# Antibody mutations at the interface with a Microviridae nonstructural protein

The target was a nonstructural protein from Microviridae sp., or possibly one domain of it: MKYVYSVFDKKAGVYCTPFVSHSDATATRDFRQAVNDPSTQVCKYASDFELFCLGAWDEDVGSLQPTASPVFVVNGMSLQEAS

The starting antibody Fv, numbered sequentially along its heavy (H:) and light (L:) chains, with target residues left unprefixed below: VH: QVQLVQSGAEVKKPGSSVKVSCKASGGTSSDDDFSWVRQAPGQGLEWMGGILTFVDITNYAQKFQGRVTITADESTSTAYMELSSLRSEDTAVYYCARVDDYEHGGAMDVWGKGTTVTVSS VL: QSVLTQPPSVSAAPGQKVTISCSGSSSNPDFWAVSWYQQLPGTAPKLLIYDNKKRPSGIPDRFSGSKSGTSATLGITGLQTGDEADYYCGTLLPGDLVGVVFGGGTKLTVL

The two are predicted to dock like this:
Amino acid sequence: MKYVYSVFDKKAGVYCTPFVSHSDATATRDFRQAVNDPSTQVCKYASDFELFCLGAWDEDVGSLQPTASPVFVVNGMSLQEAS
Amino acid sequence: QVQLVQSGAEVKKPGSSVKVSCKASGGTSSDDDFSWVRQAPGQGLEWMGGILTFVDITNYAQKFQGRVTITADESTSTAYMELSSLRSEDTAVYYCARVDDYEHGGAMDVWGKGTTVTVSS
Amino acid sequence: QSVLTQPPSVSAAPGQKVTISCSGSSSNPDFWAVSWYQQLPGTAPKLLIYDNKKRPSGIPDRFSGSKSGTSATLGITGLQTGDEADYYCGTLLPGDLVGVVFGGGTKLTVL
Repeated sequence: MKYVYSVFDKKAGVYCTPFVSHSDATATRDFRQAVNDPSTQVCKYASDFELFCLGAWDEDVGSLQPTASPVFVVNGMSLQEAS
Repeated sequence: QVQLVQSGAEVKKPGSSVKVSCKASGGTSSDDDFSWVRQAPGQGLEWMGGILTFVDITNYAQKFQGRVTITADESTSTAYMELSSLRSEDTAVYYCARVDDYEHGGAMDVWGKGTTVTVSS
Repeated sequence: QSVLTQPPSVSAAPGQKVTISCSGSSSNPDFWAVSWYQQLPGTAPKLLIYDNKKRPSGIPDRFSGSKSGTSATLGITGLQTGDEADYYCGTLLPGDLVGVVFGGGTKLTVL
């Protein structure tokens, strides 16, 4: 079982291209990497970006089950490393 | 190969606090994620909360919100659970468990032996 | 909040098959990755099944899991007296990071 995530851009009012991860924790780890990459807008404006869970992916049968609505996981500002 | 070693049994008075430690050994990762589960005598398992150690982000079961604090020390691979304002109903065995997101789908794949906390006047 | 319902007890003879059910609430449309835990008397829980049907290394194939909709089942074949334990289902909730909801537990007696 895998899960589908997206980063919501609060300023643009849109969800970025979704990605698959093993759990909320692994998706948070992936999002943290982007938050701390100086080449990304996420790094520059971390508080404007939020990670959401969109649903489950059953890889054994090719079934996608969306949540009723996107479920908040974490705000980008919480993931910034101290410099 | 990973083992979770918990601190010893404690006897506490109502209104006090308890802090239980959980040290992971036998692994190389400082990024272990932890969950805390308690079990009152003759009762079932009850999830209390957990922590993502790599970012120090916690989540608590609603029942324990405001009384439980979960922390972690990445350098020692040790998690802590502190429960305040203890009542007799808090008498239980407190387990820590490692959460394995990559290989076991976020299930609790390694458990500590438990820490007995007795709250009596 | 989501509630997982398990029968309080089940029993069967050595060598037989038993199933233990775990039912979620139909009024809360959560998606589920169900895990199963065995707790032998006086011991900590042990992971038996994750992701509805997968066995971790060291769990014999006489333990099986399945899920259909909001209902999950643990199957145990070739029952042994050492299988007497409490069995708990657990599920992940989206957004809880490491959160688990447990069922109430099922006591298996091998007669």

All structures and outcomes described here were computed from models of the binding interface, and none was measured.

## The heavy-chain loops and the target helix

The mutation H:F54->Q gave a predicted binder about as good as the starting sequence, which remained the parent. In CDR-H2, the phenylalanine had rested against the helical residues T28, R29 and R32, whereas glutamine hydrogen-bonded to R29. The salt bridge to R29 passed from H:D31 to H:D33, and H:I57 reached L79, so new contacts may have offset those of the ring.

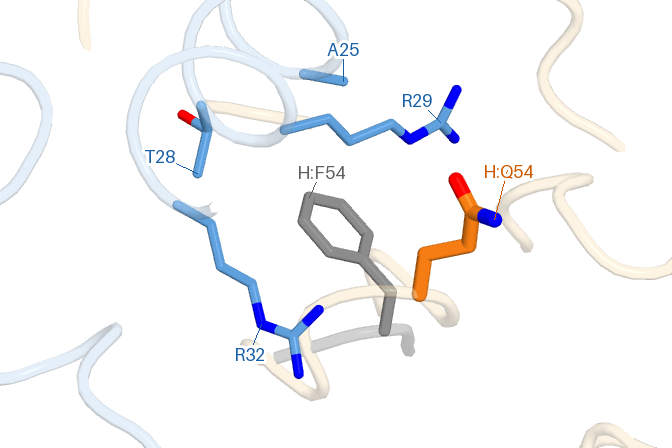
H:F54->Q beside A25, T28, R29 and R32, with the old side chain in gray, the new one in orange and target residues in blue. In every panel, a dashed line is a polar contact in that particular model; some don't hold up in repeat predictions, and the text doesn't count them.

Combining H:Y102->L with L:D51->L produced a poorer predicted binder. The CDR-H3 tyrosine had spanned H22 and T26, but leucine kept only T26. In CDR-L2, the other leucine could not reproduce the aspartate's hydrogen bond to the M1 backbone. Either loss could have mattered.

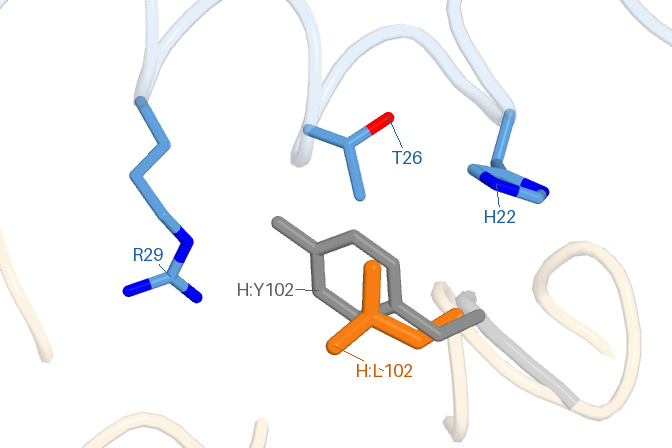
H:Y102->L with H22, T26 and R29.

The variant carrying H:L52->D, L:N52->D and L:D96->E was a far poorer predicted binder. H:D52 exchanged a nonpolar contact with A25 for a salt bridge to R29, and nearby H:F54 left T28 and R32. L:E96 lost the backbone hydrogen bond to D24, while L:52 stayed marginal to M1. A charge may have suited the small, nonpolar A25 badly, although that mutation was not isolated.

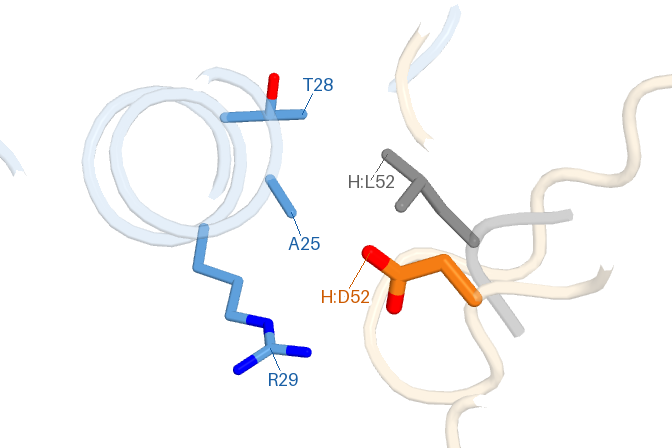
H:L52->D near A25, T28 and R29.

H:Y102->H together with L:K53->F made a poorer predicted binder. Histidine kept T26 and hydrogen-bonded to R29 but gave up H22, and H:D101 moved from S23 to A25. In CDR-L2, phenylalanine lay against D60 without the positive charge that had allowed lysine to form a salt bridge there.

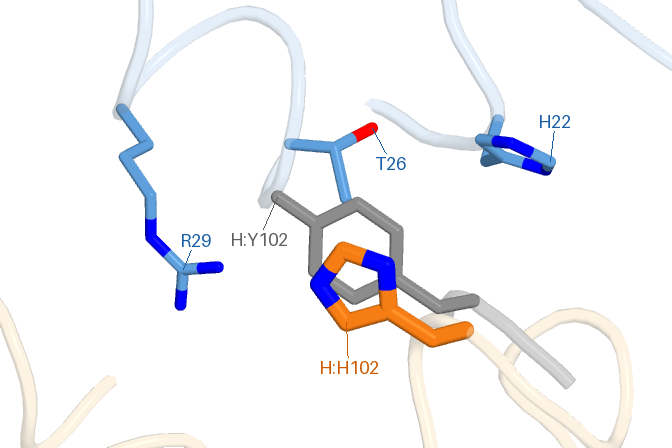
H:Y102->H with H22, T26 and R29.

## The light-chain loops and the target strands

On its own, L:A33->L yielded a poorer predicted binder. The CDR-L1 alanine had only grazed Y3, whereas leucine pressed against both M1 and Y3. However, L:D51 lost its close fit with M1 and H:D101 left S23, suggesting that the added bulk shifted the interface more than it filled a gap.

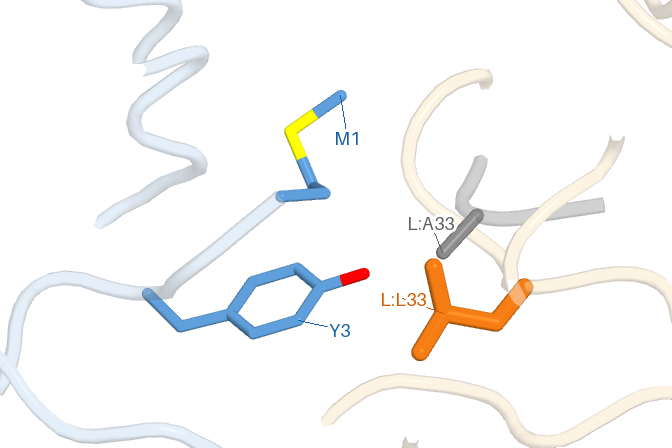
L:A33->L beside M1 and Y3.

A poorer predicted binder also resulted from L:N52->I, L:P94->Y and L:G95->F. L:I52 remained at the fringe of M1. In CDR-L3, tyrosine traded the proline's contact with C53 for Y3 and D24, hydrogen-bonding to Y3, and phenylalanine reached V71. The backbone hydrogen bonds from L:95 and L:L97 to D24 disappeared, as did the contacts of H:F54 with T28 and R32. Replacing proline and glycine plausibly changed the shape of the loop.

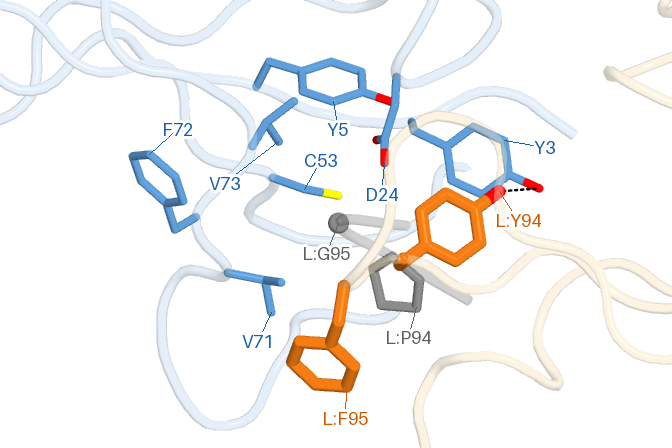
L:P94->Y and L:G95->F among Y3, D24, C53 and V71.

With L:P29->S, the antibody became a better predicted binder, and this variant became the parent sequence. The CDR-L1 proline had made no lasting target contact, and serine merely brushed P66, while L:D51 fitted less closely against M1. These contacts did not explain the gain, though removing proline may have relaxed the loop.

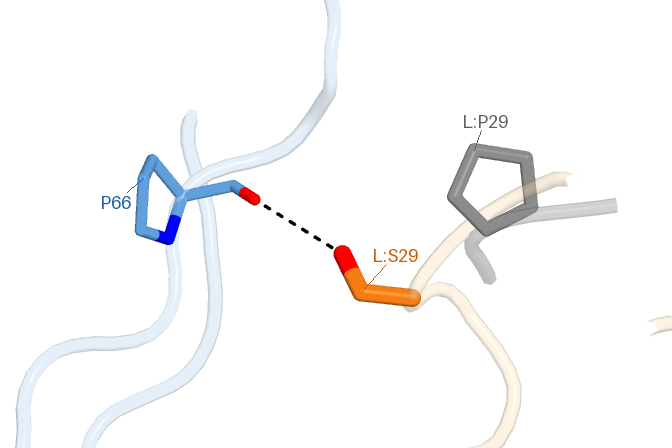
L:P29->S near P66.

Pairing L:W32->F with L:G95->S gave a poorer predicted binder than the new parent. The CDR-L1 tryptophan had covered Y3, C53, G55, A56, Q65 and T67, and the smaller ring no longer reached C53 or G55. With serine at L:95, that position, L:D96 and L:L97 all lost their backbone hydrogen bonds to D24. Reduced coverage and an altered CDR-L3 were both plausible causes.

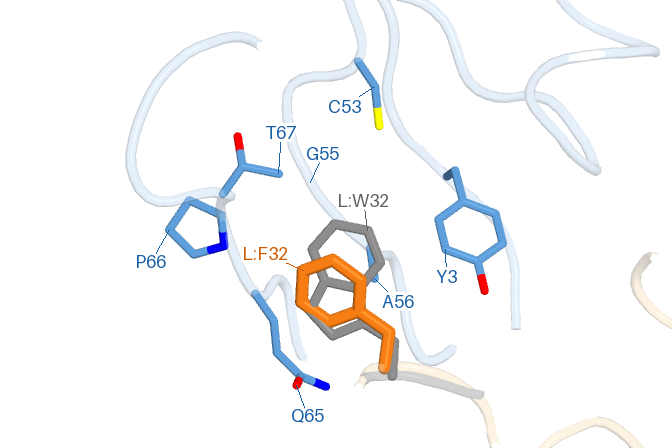
L:W32->F with Y3, C53, G55, A56, Q65 and T67.

## The loops around D24 and R29

The mutations H:D31->G and L:L97->R made a far poorer predicted binder. Glycine removed the CDR-H1 salt bridge to R29 and left no stable contact in its place. Arginine, although complementary in charge to D24, scarcely met it, and the leucine's backbone hydrogen bond was gone. H:F54 also left T28. The two mutations' contributions could not be separated.

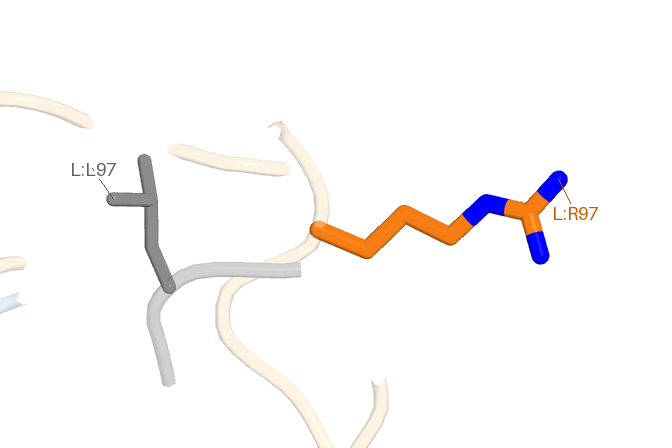
L:L97->R, with the old binder superimposed on the new pose and no target residue close enough to draw.

A variant combining H:F54->Q, L:D30->Q and L:G95->V was likewise a far poorer predicted binder. H:Q54 replaced the ring's contacts with hydrogen bonds to R29 and, through its backbone, R32. L:30 remained peripheral, moving from T67 toward Q65. L:V95 lost its hold on D24, and L:P94 left C53. Since H:F54->Q had been neutral alone, suspicion fell on the branched valine, which cannot readily adopt the backbone angles open to glycine.

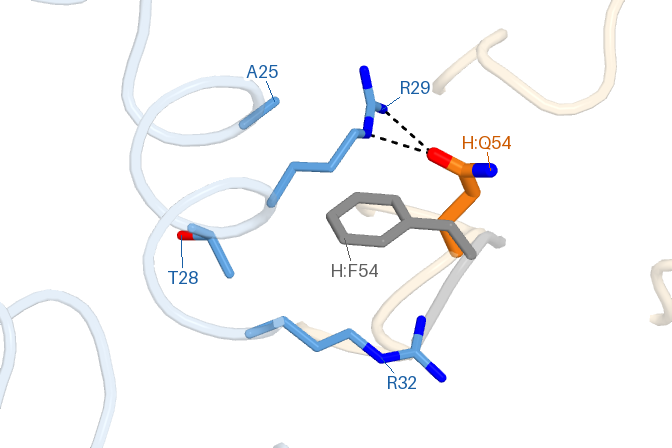
H:F54->Q with A25, T28, R29 and R32.

H:Y102->N alone was enough to give a poorer predicted binder. Asparagine only skimmed H22, T26 and R29, while H:D31 lost its salt bridge and H:D101 its hydrogen bond to S23. This position appeared to need a side chain large enough to lie across both H22 and T26.

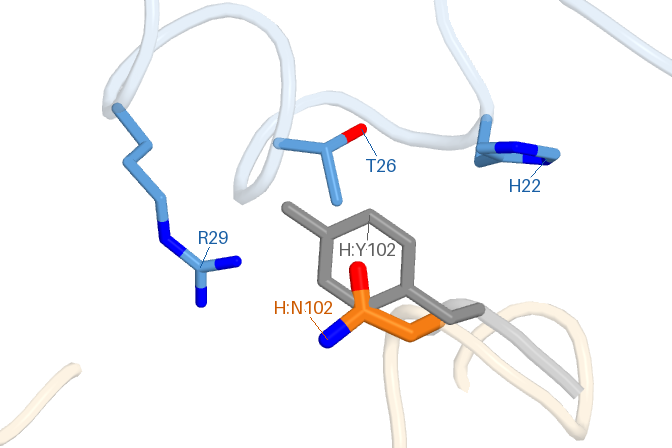
H:Y102->N with H22, T26 and R29.

Together, H:G105->P, L:L92->S and L:D96->E produced a better predicted binder, and all were carried forward. Proline gave CDR-H3 a contact with H22 that glycine had lacked, and may have stiffened the loop. L:92 stayed clear of the target, and L:E96 this time preserved the backbone hydrogen bond to D24. R29 gained a salt bridge with H:D101, which left S23, as well as contact with H:Y102 and a hydrogen bond from the H:S30 backbone. No single mutation could be credited.

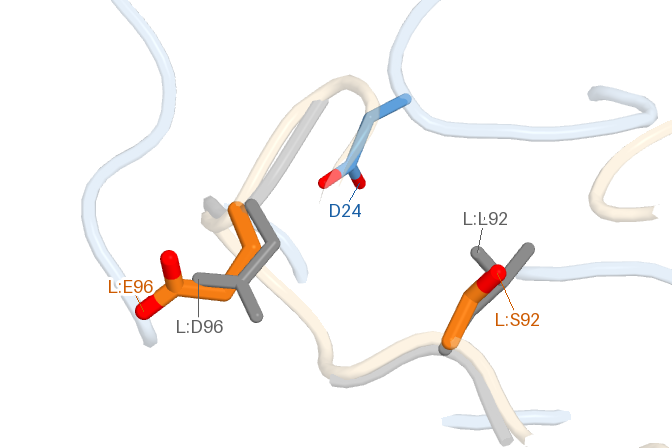
L:D96->E and L:L92->S, shown with D24.

Adding H:D31->Q and H:V99->W gave a better predicted binder again, and the parent sequence took on both. Glutamine surrendered the salt bridge to R29 and only lightly touched A25, T26 and R29, and neither residue at H:99 made lasting target contact. H:L52 gained T28, H:D101 returned from R29 to S23, and H:P105 left H22. The benefit was perhaps indirect, through the seating of the loops, and evidently did not require these salt bridges.

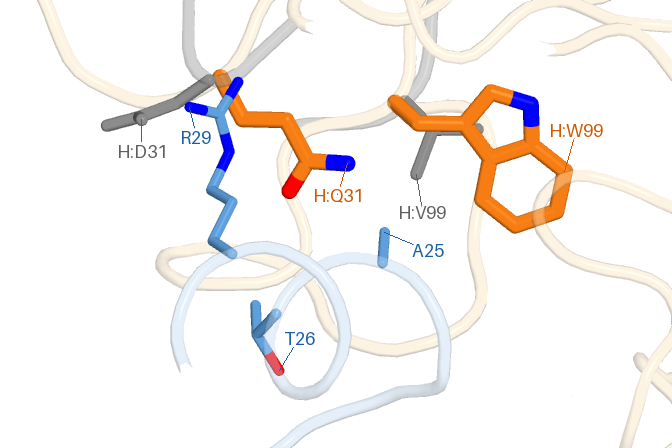
H:D31->Q and H:V99->W, shown with A25, T26 and R29.

## The target N-terminus and the helix face

Against this parent, the conservative pair H:Y102->F and L:D51->E was a far poorer predicted binder. Without the hydroxyl, the ring kept T26 and R29 but lost H22. Glutamate retained the charge but not the hydrogen bond to the M1 backbone, and L:W32 also lost M1. Exact reach seemed to matter at one or both sites.

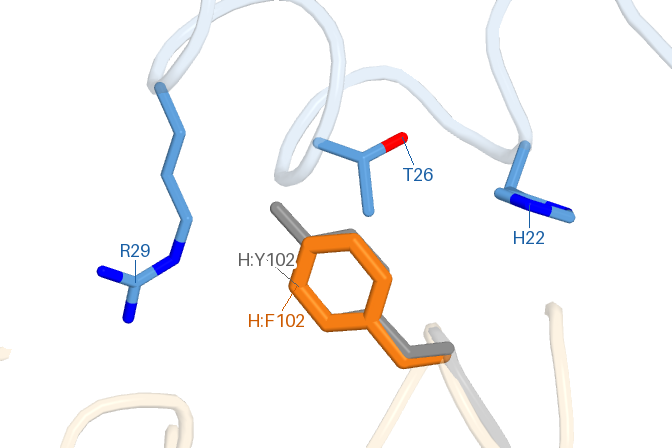
H:Y102->F with H22, T26 and R29.

H:F54->L with L:L93->F resulted in a poorer predicted binder. Leucine held R29 and R32 but missed T28. L:F93 remained as marginal to D24 as its predecessor, and L:W32 lost C53. Because glutamine had been tolerated at H:54, loss of the ring was not a sufficient explanation, and the bulkier L:93 may have contributed.

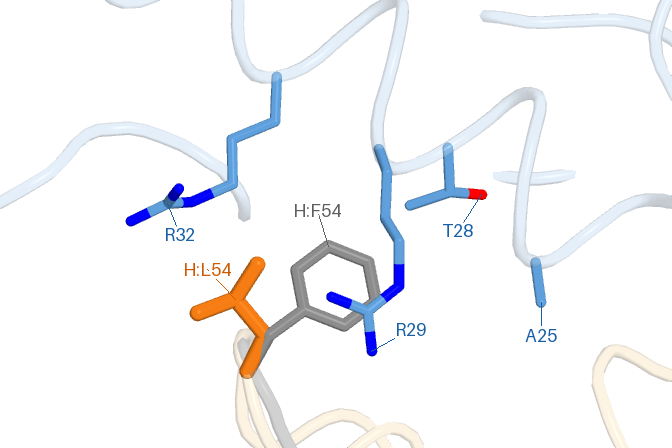
H:F54->L with A25, T28, R29 and R32.

The combination of H:D101->S and L:D51->I was a far poorer predicted binder. The short serine lost the hydrogen bond to S23 and made only glancing contacts. Isoleucine still lay against M1 but could not hydrogen-bond to its backbone, and L:W32 withdrew from M1. An earlier parent had managed without the S23 bond, which pointed tentatively to L:51 or to the combined loss.

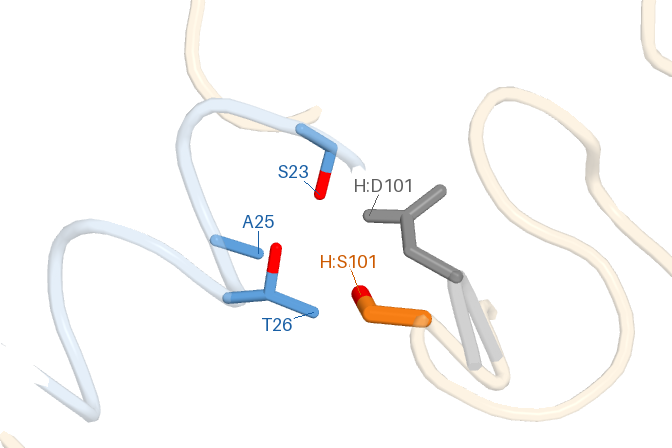
H:D101->S near S23, A25 and T26.

H:H104->Y left the antibody an essentially equivalent predicted binder and was not retained. Neither side chain at this CDR-H3 position engaged the target. L:E96 and L:L97 lost their backbone hydrogen bonds to D24, while L:L97 settled against D24 and V73, so those bonds appeared at least partly replaceable.

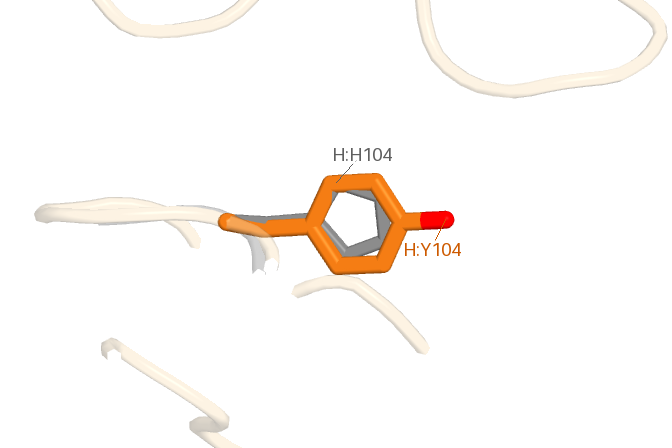
H:H104->Y, with no target residue close enough to draw.

Introducing H:L52->F, H:V55->Y and L:P94->E gave a far poorer predicted binder. H:F52 shifted from A25 and T28 to T28 and R29, while H:Y55 kept R32 and L79 and added a hydrogen bond to R32. Between them, H:F54 lost T28 and R29, suggesting crowding in CDR-H2. L:E94 kept V71 but lost C53 and brought a charge to a nonpolar patch, and L:E96 lost its bond to D24.

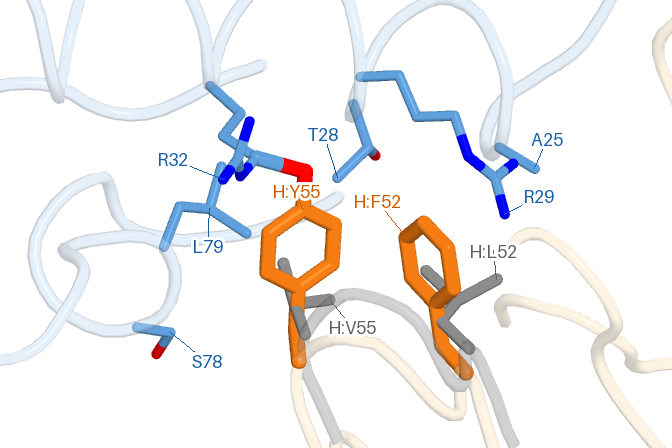
H:V55->Y and H:L52->F with A25, T28, R29, R32 and L79.

## The interface as a whole

The best design carried H:D31->Q, H:V99->W, H:G105->P, L:P29->S, L:L92->S and L:D96->E. It was a far better predicted binder than the starting sequence, and its interface was modelled with confidence.

Its sequence was: VH: QVQLVQSGAEVKKPGSSVKVSCKASGGTSSQDDFSWVRQAPGQGLEWMGGILTFVDITNYAQKFQGRVTITADESTSTAYMELSSLRSEDTAVYYCARWDDYEHPGAMDVWGKGTTVTVSS VL: QSVLTQPPSVSAAPGQKVTISCSGSSSNSDFWAVSWYQQLPGTAPKLLIYDNKKRPSGIPDRFSGSKSGTSATLGITGLQTGDEADYYCGTSLPGELVGVVFGGGTKLTVL

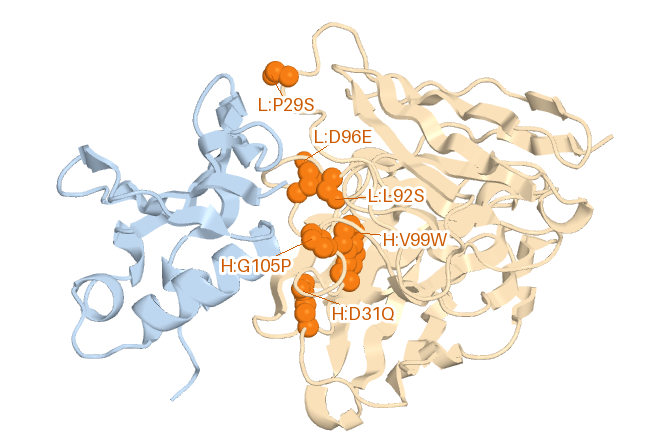
The final complex, with the target in pale blue, the binder in pale orange and side chains that differ from the start as orange spheres.

On the helical side, the predictions favored tyrosine at H:102 across H22, T26 and R29, with aspartate at H:101 beside S23. They favored moderate nonpolar side chains at H:52, against A25 and T28, and at H:55, against R32 and L79. Phenylalanine lay between them at H:54, although glutamine had served about equally in the starting sequence.

In the light chain, they favored a broad tryptophan at L:32 over the Y3 and C53 surface, a small L:33, aspartate at L:51 for the M1 backbone and lysine at L:53 opposite D60. Proline at L:94 and glycine at L:95 appeared to shape the loop that presented its backbone to D24. Most of these preferences were inferred from combined mutations, with only those at H:102 and L:33 supported by single mutations.

The models argued against shrinking H:102, replacing L:D51 or L:G95, crowding CDR-H2 with further rings, and adding charges merely to pair with R29 or D24. The predicted gains came from keeping the central side chains and changing mostly peripheral positions in the loops that held them.